Nanobody substitutions against a bacterial KH domain

The target is a KH domain-containing protein from Bdellovibrio bacteriovorus.

Target sequence: MASESVKVIKVVRSSPAAKAESGAAPLADNITEIREKAREFLLSALQMLAPETPGIGVDVVIGEKTTQYVVRCPKEAIGRVIGQKGATIMSLRQVVGAIMGAAGSRAVIEIPYYPADK

Starting nanobody, numbered sequentially rather than by an antibody scheme: QVQLVESGGGLVQAGGSLRLSCTASGRTSSTESMAWFRQAPGKEREFLATVDLSGDDAYYMDSVKGRFTISRDKGKNTVYLQMDSLKPEDTAVYYCTAADKRRHVFEYWGQGTQVTVSS

Backbone model:
Amino acid sequence: MASESVKVIKVVRSSPAAKAESGAAPLADNITEIREKAREFLLSALQMLAPETPGIGVDVVIGEKTTQYVVRCPKEAIGRVIGQKGATIMSLRQVVGAIMGAAGSRAVIEIPYYPADK
Amino acid sequence: QVQLVESGGGLVQAGGSLRLSCTASGRTSSTESMAWFRQAPGKEREFLATVDLSGDDAYYMDSVKGRFTISRDKGKNTVYLQMDSLKPEDTAVYYCTAADKRRHVFEYWGQGTQVTVSS
Repeated sequence: MASESVKVIKVVRSSPAAKAESGAAPLADNITEIREKAREFLLSALQMLAPETPGIGVDVVIGEKTTQYVVRCPKEAIGRVIGQKGATIMSLRQVVGAIMGAAGSRAVIEIPYYPADK
Repeated sequence: QVQLVESGGGLVQAGGSLRLSCTASGRTSSTESMAWFRQAPGKEREFLATVDLSGDDAYYMDSVKGRFTISRDKGKNTVYLQMDSLKPEDTAVYYCTAADKRRHVFEYWGQGTQVTVSS
């Protein structure tokens, strides 16, 4: 399938047959390794967004064709992770979604938050 | 291996309360967090809340914020889910799960406990 390039200021002529990446592809043979690498990437990104914040963690729920990443992030840091208007977390979801989608798994990032009075 | 047993489910009228318990046994020192999920008929399993066992920090999804509270009793290896202001939409099988310290995967699951909220 011919693919398309991204240009900064010019319209990229896209070939037909470029397709959306979805969870319809078979799971990669190394899906377990890819899941762990994506978890590490997400964790590292969170730690860089909220430096010197102990207690940040990421846990995984493995489904048949889905992978859920459950974020644990203390209240004082959650705003830095979510970002202005949620833009930062939306970007992280897109990147993790693309990584996992290429491996045949739909990715979900869950970011529960810490109650205000604790 | 870690075994998880949920209890406390049942039938309750809308607006009522229930407290679910999840007791862990086996090699519980290898767990870093526990969580509650639920699954309504015909729907995918839904994450609700998690607790970090090292610091007792609890985290909730927006859908249950202010109505559900997770807590634990360290002496009993038990995590609780207090559910208040219950709605018919909360009807589901509720599951407890635990994540391993080294793999960071929710590998251990209970059999679930049914919660039914009638109008």

All structures and binding changes here are computed, not measured, and reflect how a prediction model rates each variant's interface.

1. What does Y59K, in the binder's CDR2, do to the starting baseline? Predicted binding is weaker. The tyrosine lies against the target's R72, C73, P112 and Y114, whereas the lysine variant cannot be placed reliably. Lysine removes a broad ring and may bring an unwelcome positive charge near R72.

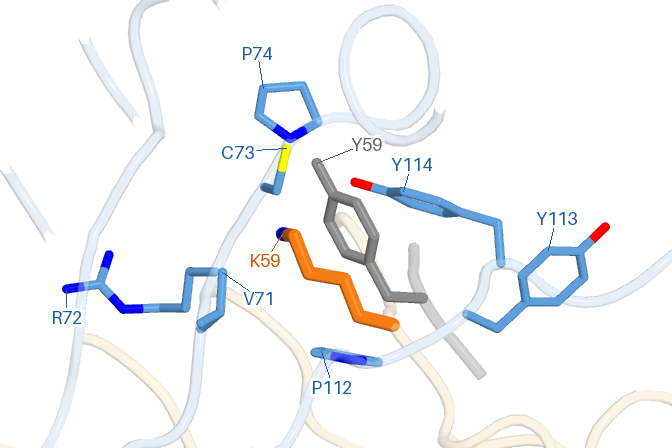
Y59K near the target's R72, C73, P112 and Y114, with the old side chain gray, the new one orange and target residues blue. Only one of the repeated predictions is pictured each time, with dashes for its possible hydrogen bonds; the text goes by what most predictions agree on, which may be fewer bonds.

2. How does V105I, in CDR3, fare? The variant is less likely to bind, by the model. The binder's valine touches I62 on a target strand, and with isoleucine the binding position becomes uncertain. Both are branched and hydrophobic, so the extra carbon may be the difficulty.

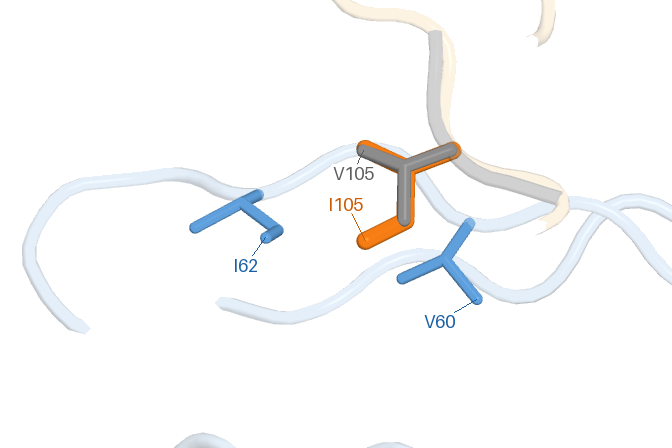
V105I overlaid on the baseline pose, beside the target's V60 and I62.

3. What about V105L? Predicted binding weakens. Leucine branches farther from the backbone than valine, and the model finds no dependable arrangement to replace the contact with the target's I62. Hydrophobicity alone seems insufficient here.

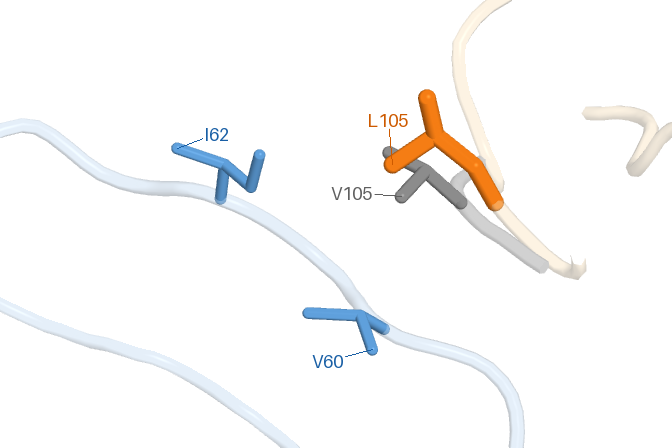
V105L superimposed on the baseline pose, with the target's V60 and I62.

4. What happens with Y59I? The model rates binding as less likely and cannot settle on a pose. Isoleucine adds no charge, but probably cannot cover the target surface from R72 to Y114 as the flat tyrosine does.

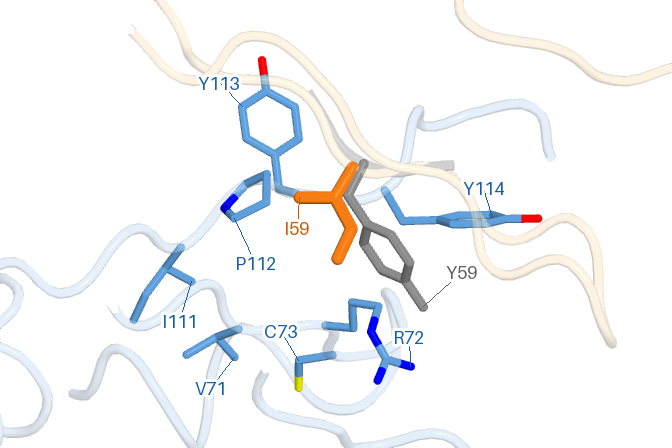
Y59I overlaid on the baseline pose, near the target's R72, P112 and Y114.

5. How does E32D/S33E/Y59L compare? Predicted binding is much weaker, and the complex is uncertain. In the baseline's CDR1, E32 forms a salt bridge with the target's R72 and S33 hydrogen-bonds to the target's D59. The variant puts more negative charge near that aspartate and also removes the binder's Y59 ring, so no single cause can be separated out.

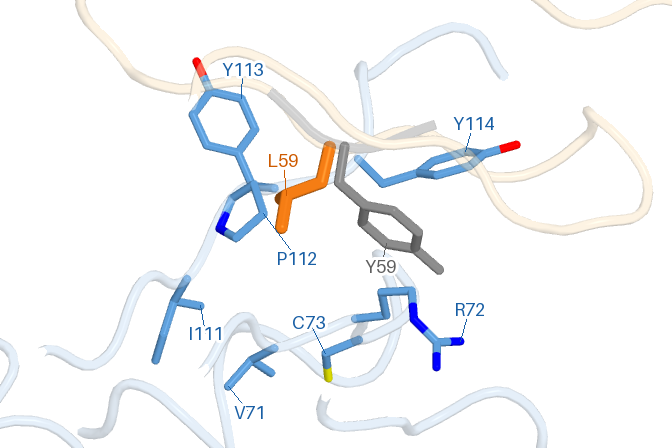
Y59L on the baseline pose, near the target's R72, C73 and P112.

6. Where does V105M leave the design? It is far less likely to bind, by the model. Compact valine meets the target's I62, while long, flexible methionine yields no trustworthy placement. Its shape may suit this spot poorly.

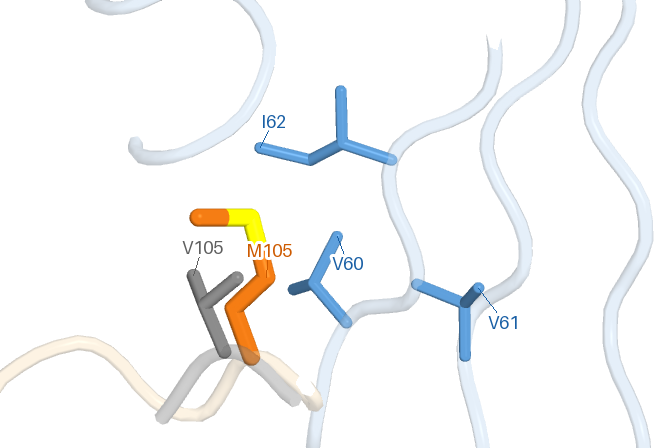
V105M overlaid on the baseline pose, beside the target's V60, V61 and I62.

7. What is the effect of Y59F? Predicted binding is weaker, with no reliable pose. Phenylalanine keeps the ring that lay against the target's R72 and P112 and lacks only the hydroxyl. The whole tyrosine seems to matter, although the baseline contacts show no hydrogen bond to explain why.

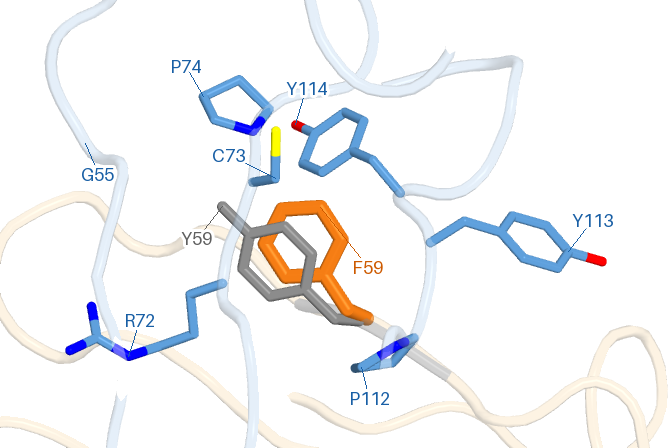
Y59F overlaid on the baseline pose, among the target's G55, R72, P112 and Y114.

8. What comes of E32Q? Predicted binding is stronger, and this becomes the baseline. Glutamate paired with the target's R72 but also sat close to its negatively charged D59. Neutral glutamine only grazes R72, and the binder's D57 loses its packing against the target's Y114. Relieving the repulsion plausibly outweighs giving up the salt bridge.

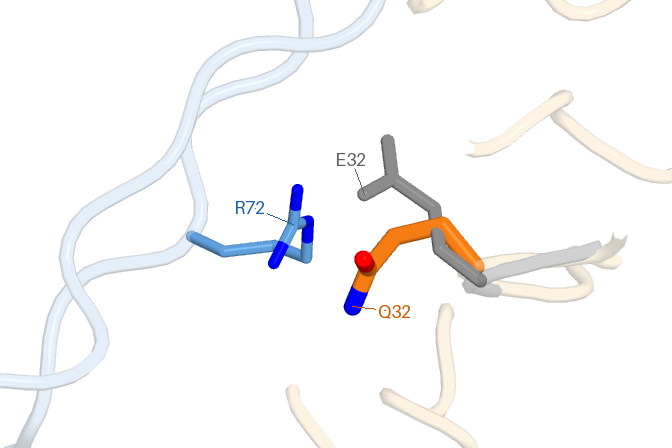
E32Q beside the target's R72, with the earlier binder overlaid on the new pose.

9. How does the new baseline respond to D57L in CDR2? Binding becomes much less likely, by the model. The aspartate only brushes the target's Y114, and the leucine variant has no dependable pose. So light a contact explains little, though a bulky hydrophobic group may disturb this loop.

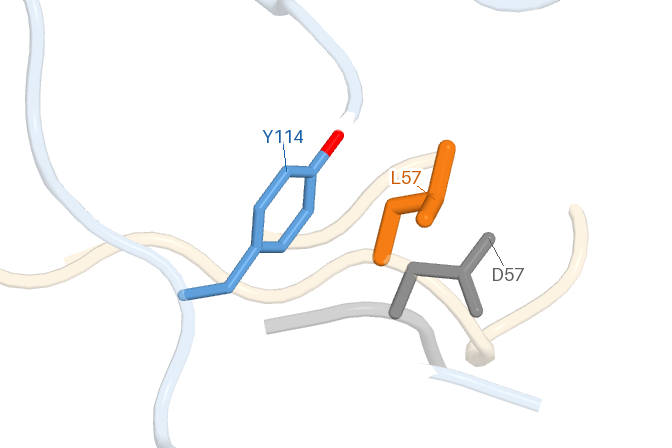
D57L near the target's Y114.

10. What does F106L do in CDR3? The model finds binding more likely, so the baseline now carries E32Q/F106L. Leucine keeps phenylalanine's contacts with the target's D59 and V61 and the backbone hydrogen bond to its V60, but no longer reaches V70. The binder shifts, and its Q32 gains a hydrogen bond to D59 while its A99 draws away. That new bond may account for the gain.

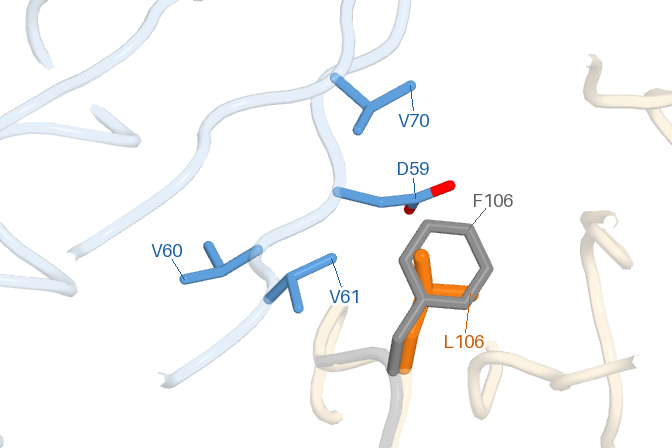
F106L against the target's D59, V60, V61 and V70.

11. What follows from D52N/A99K/V105E? Predicted binding is far weaker, with no reliable placement. The binder's D52 loses the charge behind its salt bridge to the target's R72, a long lysine replaces an alanine that just reaches the target's D59, and a charged glutamate replaces the valine beside the target's I62. Any of these could contribute.

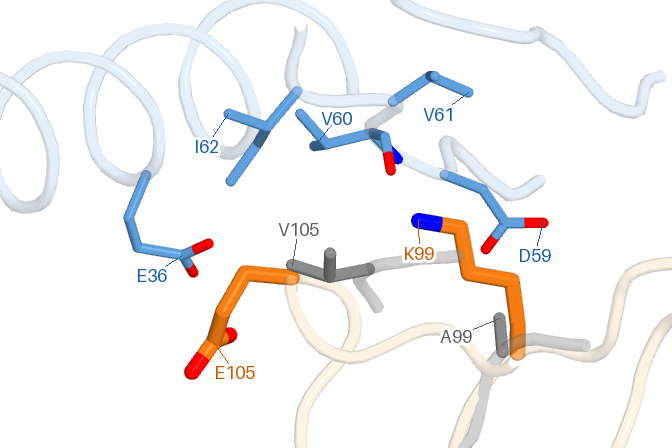
V105E and A99K on the baseline pose, near the target's E36, D59 and I62.

12. How does T31L, in CDR1, turn out? The variant is less likely to bind, by the model. Neither side chain makes lasting contact with the target, yet the pose moves. The binder's Y59 gains a hydrogen bond to the backbone of the target's G55, while Q32 loses its bond to the target's D59. The effect is probably indirect.

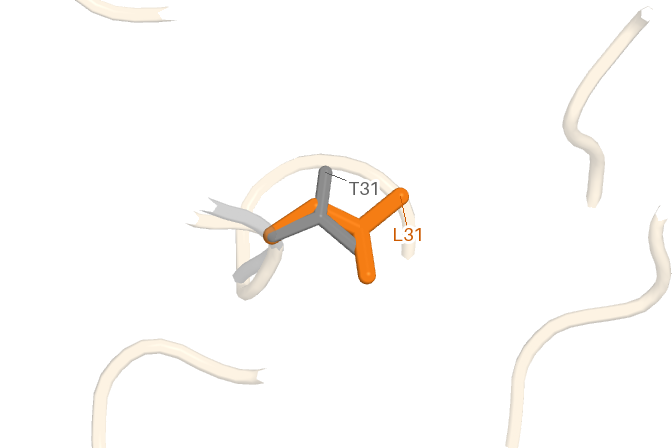
T31L with the earlier binder overlaid on the new pose and no target residue close enough to draw.

13. What does V105M do on the E32Q/F106L baseline? Predicted binding is weaker. This time methionine touches the target's I62, as valine does, but the binder shifts. Accommodating the longer chain may compromise the fit elsewhere.

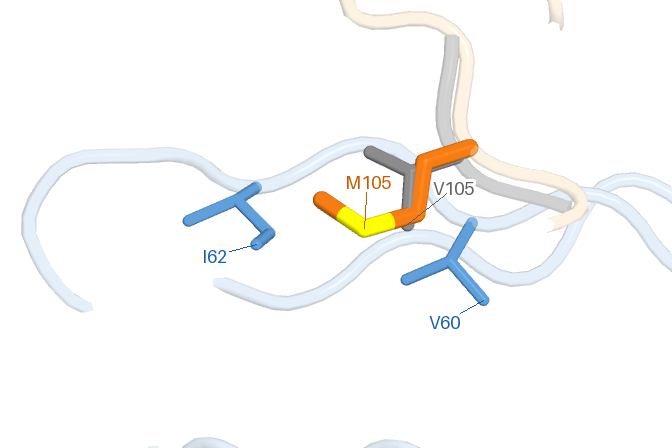
V105M beside the target's V60 and I62.

14. And L106M? The model makes binding far less likely. Methionine retains leucine's contacts with the target's D59, V60 and V61. As the pose shifts, the binder's W109 meets V61 and its S33 leaves the target's R72. These changes do not readily explain so large a drop.

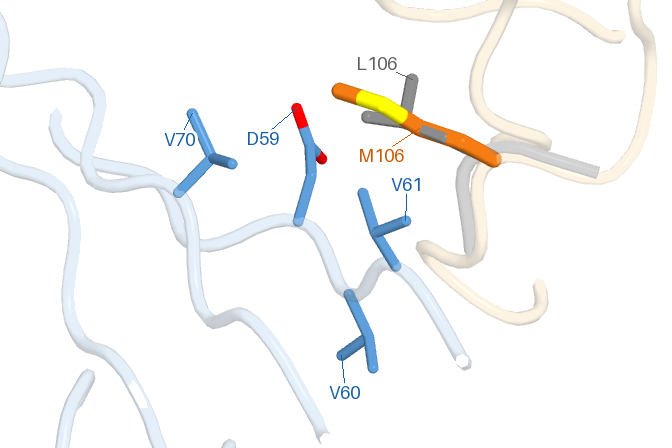
L106M against the target's D59, V60, V61 and V70.

15. What results from A58H in CDR2? Predicted binding is much weaker. Alanine lightly touches the target's Y114 and P115, while histidine holds no steady contact. The binder's K65 gains a hydrogen bond to the target's Y113 and its V105 meets the target's V60, but its M61 leaves the target's P112. The larger ring may unsettle this edge of the interface.

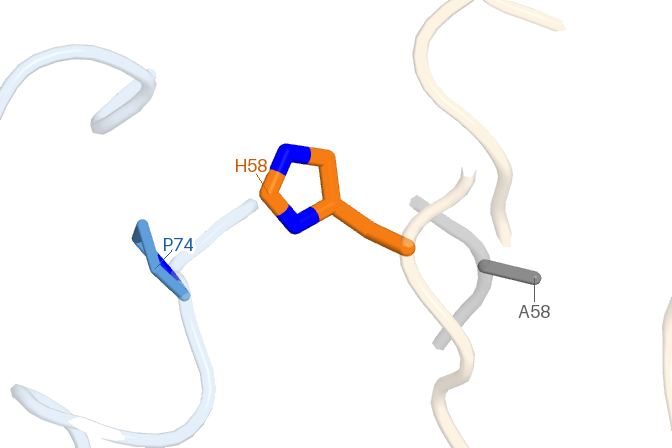
A58H near the target's P74.

16. How does Q32Y/H104R/V105T perform? It is much less likely to bind, by the model, and its position is uncertain. In the baseline, Q32 hydrogen-bonds to the target's D59, H104 rests against the target's helical R39 and bonds to V60 through the backbone, and V105 meets the target's I62. Arginine could repel R39, but bulky tyrosine and polar threonine may also play a part.

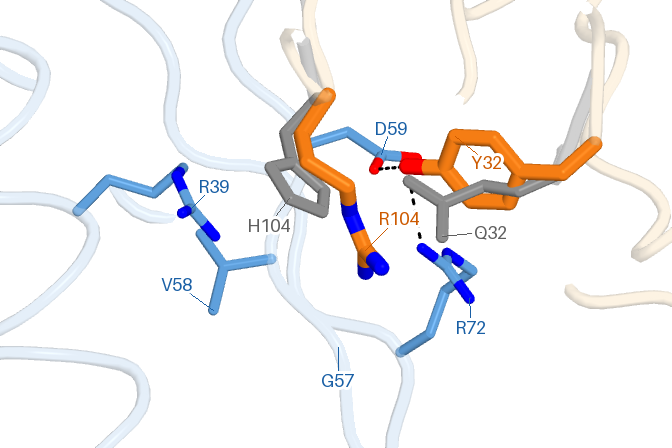
H104R and Q32Y near the target's R39, D59 and R72.

17. What about D100S in CDR3? Predicted binding weakens. Neither residue steadily touches the target, although the pose shifts and the binder's D57 settles against the target's Y114. The contacts do not explain the loss, but aspartate might help shape CDR3.

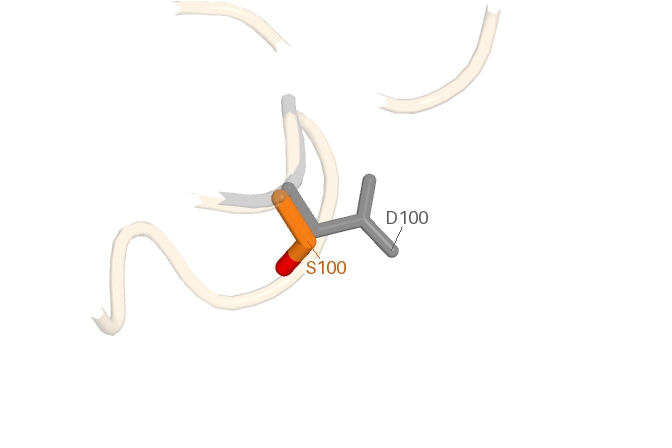
D100S with the earlier binder overlaid on the new pose and no target residue near enough to show.

18. What happens with G55S/D57G/L106F? Predicted binding is far stronger, and this becomes the baseline. The binder's positions 55 and 57 have no steady target contact before or after, while the restored phenylalanine reaches the target's V70 again. In the shifted pose, the binder's D52 presses against R72, A99 returns to D59, and H104 hydrogen-bonds to R39. The binder's Q32 bond to D59, S33 contact with R72 and F47 contact with P112 are lost. Because leucine outdid phenylalanine in trial 10, the CDR2 substitutions probably contribute, perhaps by reshaping the loop, but neither is tested alone.

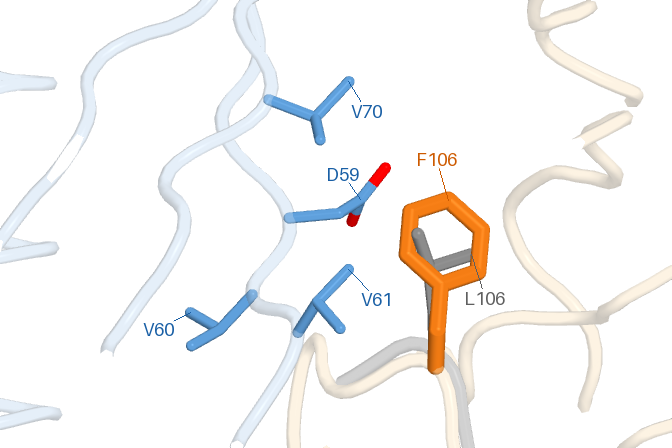
L106F against the target's D59, V60, V61 and V70.

19. How does V105M fare on this baseline? Binding is far less likely, by the model. Methionine still touches the target's I62, so the contacts do not explain the drop. Keeping a contact is apparently no guarantee of an equally good fit.

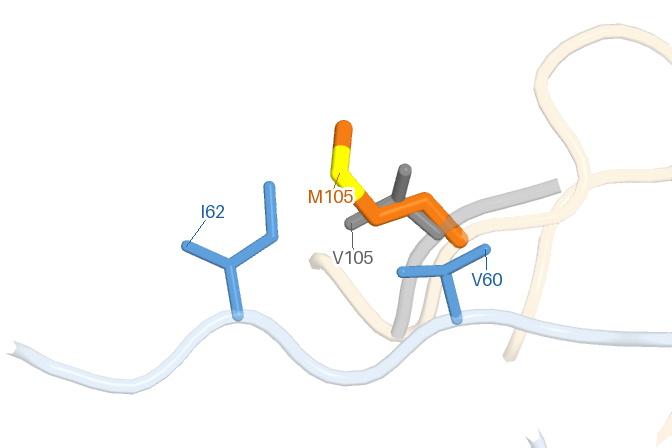
V105M next to the target's V60 and I62.

The best design overall comes from trial 18. It differs from the start by E32Q/G55S/D57G, has a confidently modelled interface and is predicted to bind far more strongly.

Final sequence: QVQLVESGGGLVQAGGSLRLSCTASGRTSSTQSMAWFRQAPGKEREFLATVDLSSDGAYYMDSVKGRFTISRDKGKNTVYLQMDSLKPEDTAVYYCTAADKRRHVFEYWGQGTQVTVSS

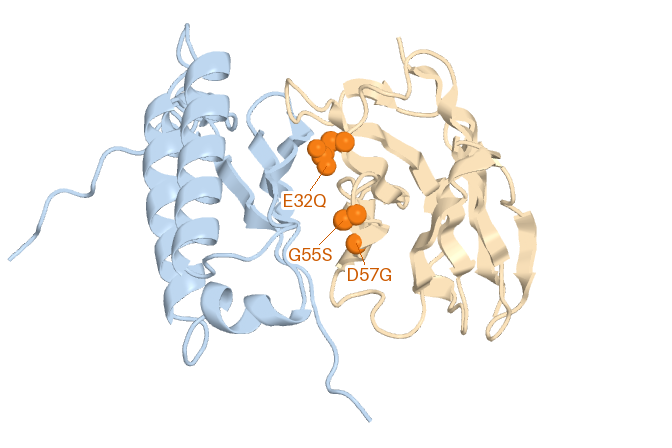
The final complex, with the target pale blue, the binder pale orange and side chains that differ from the start as orange spheres.

The predictions favor a binder that pairs its CDR3 backbone, at H104 and F106, with the target's V60 and covers the neighboring strand surface with hydrophobic side chains. The binder's F37, F47 and F106 cover the target's V61 and V70, and V105 meets its I62. Valine outperforms isoleucine, leucine and methionine at 105. Position 106 accepts phenylalanine or leucine, apparently depending on the surrounding sequence, while methionine fares poorly.

Around the target's D59 and R72, the model prefers neutral glutamine to glutamate at binder position 32. The best design also keeps S33 for a hydrogen bond to D59 and D52 for a salt bridge to R72. Binder position 59 favors tyrosine, which spans the target's R72, C73 and P112, over every replacement tried. Farther out, the binder's H104 meets the target's R39, its E44 pairs with the target's R106, and its Y60 forms a backbone bond with the target's Y113.

The predictions argue against placing negative charge beside the target's D59 and against leucine at binder position 57 or histidine at 58. They favor serine at 55 and glycine at 57 as a pair alongside F106, and keeping T31 and D100, even though none of these holds a steady contact with the target.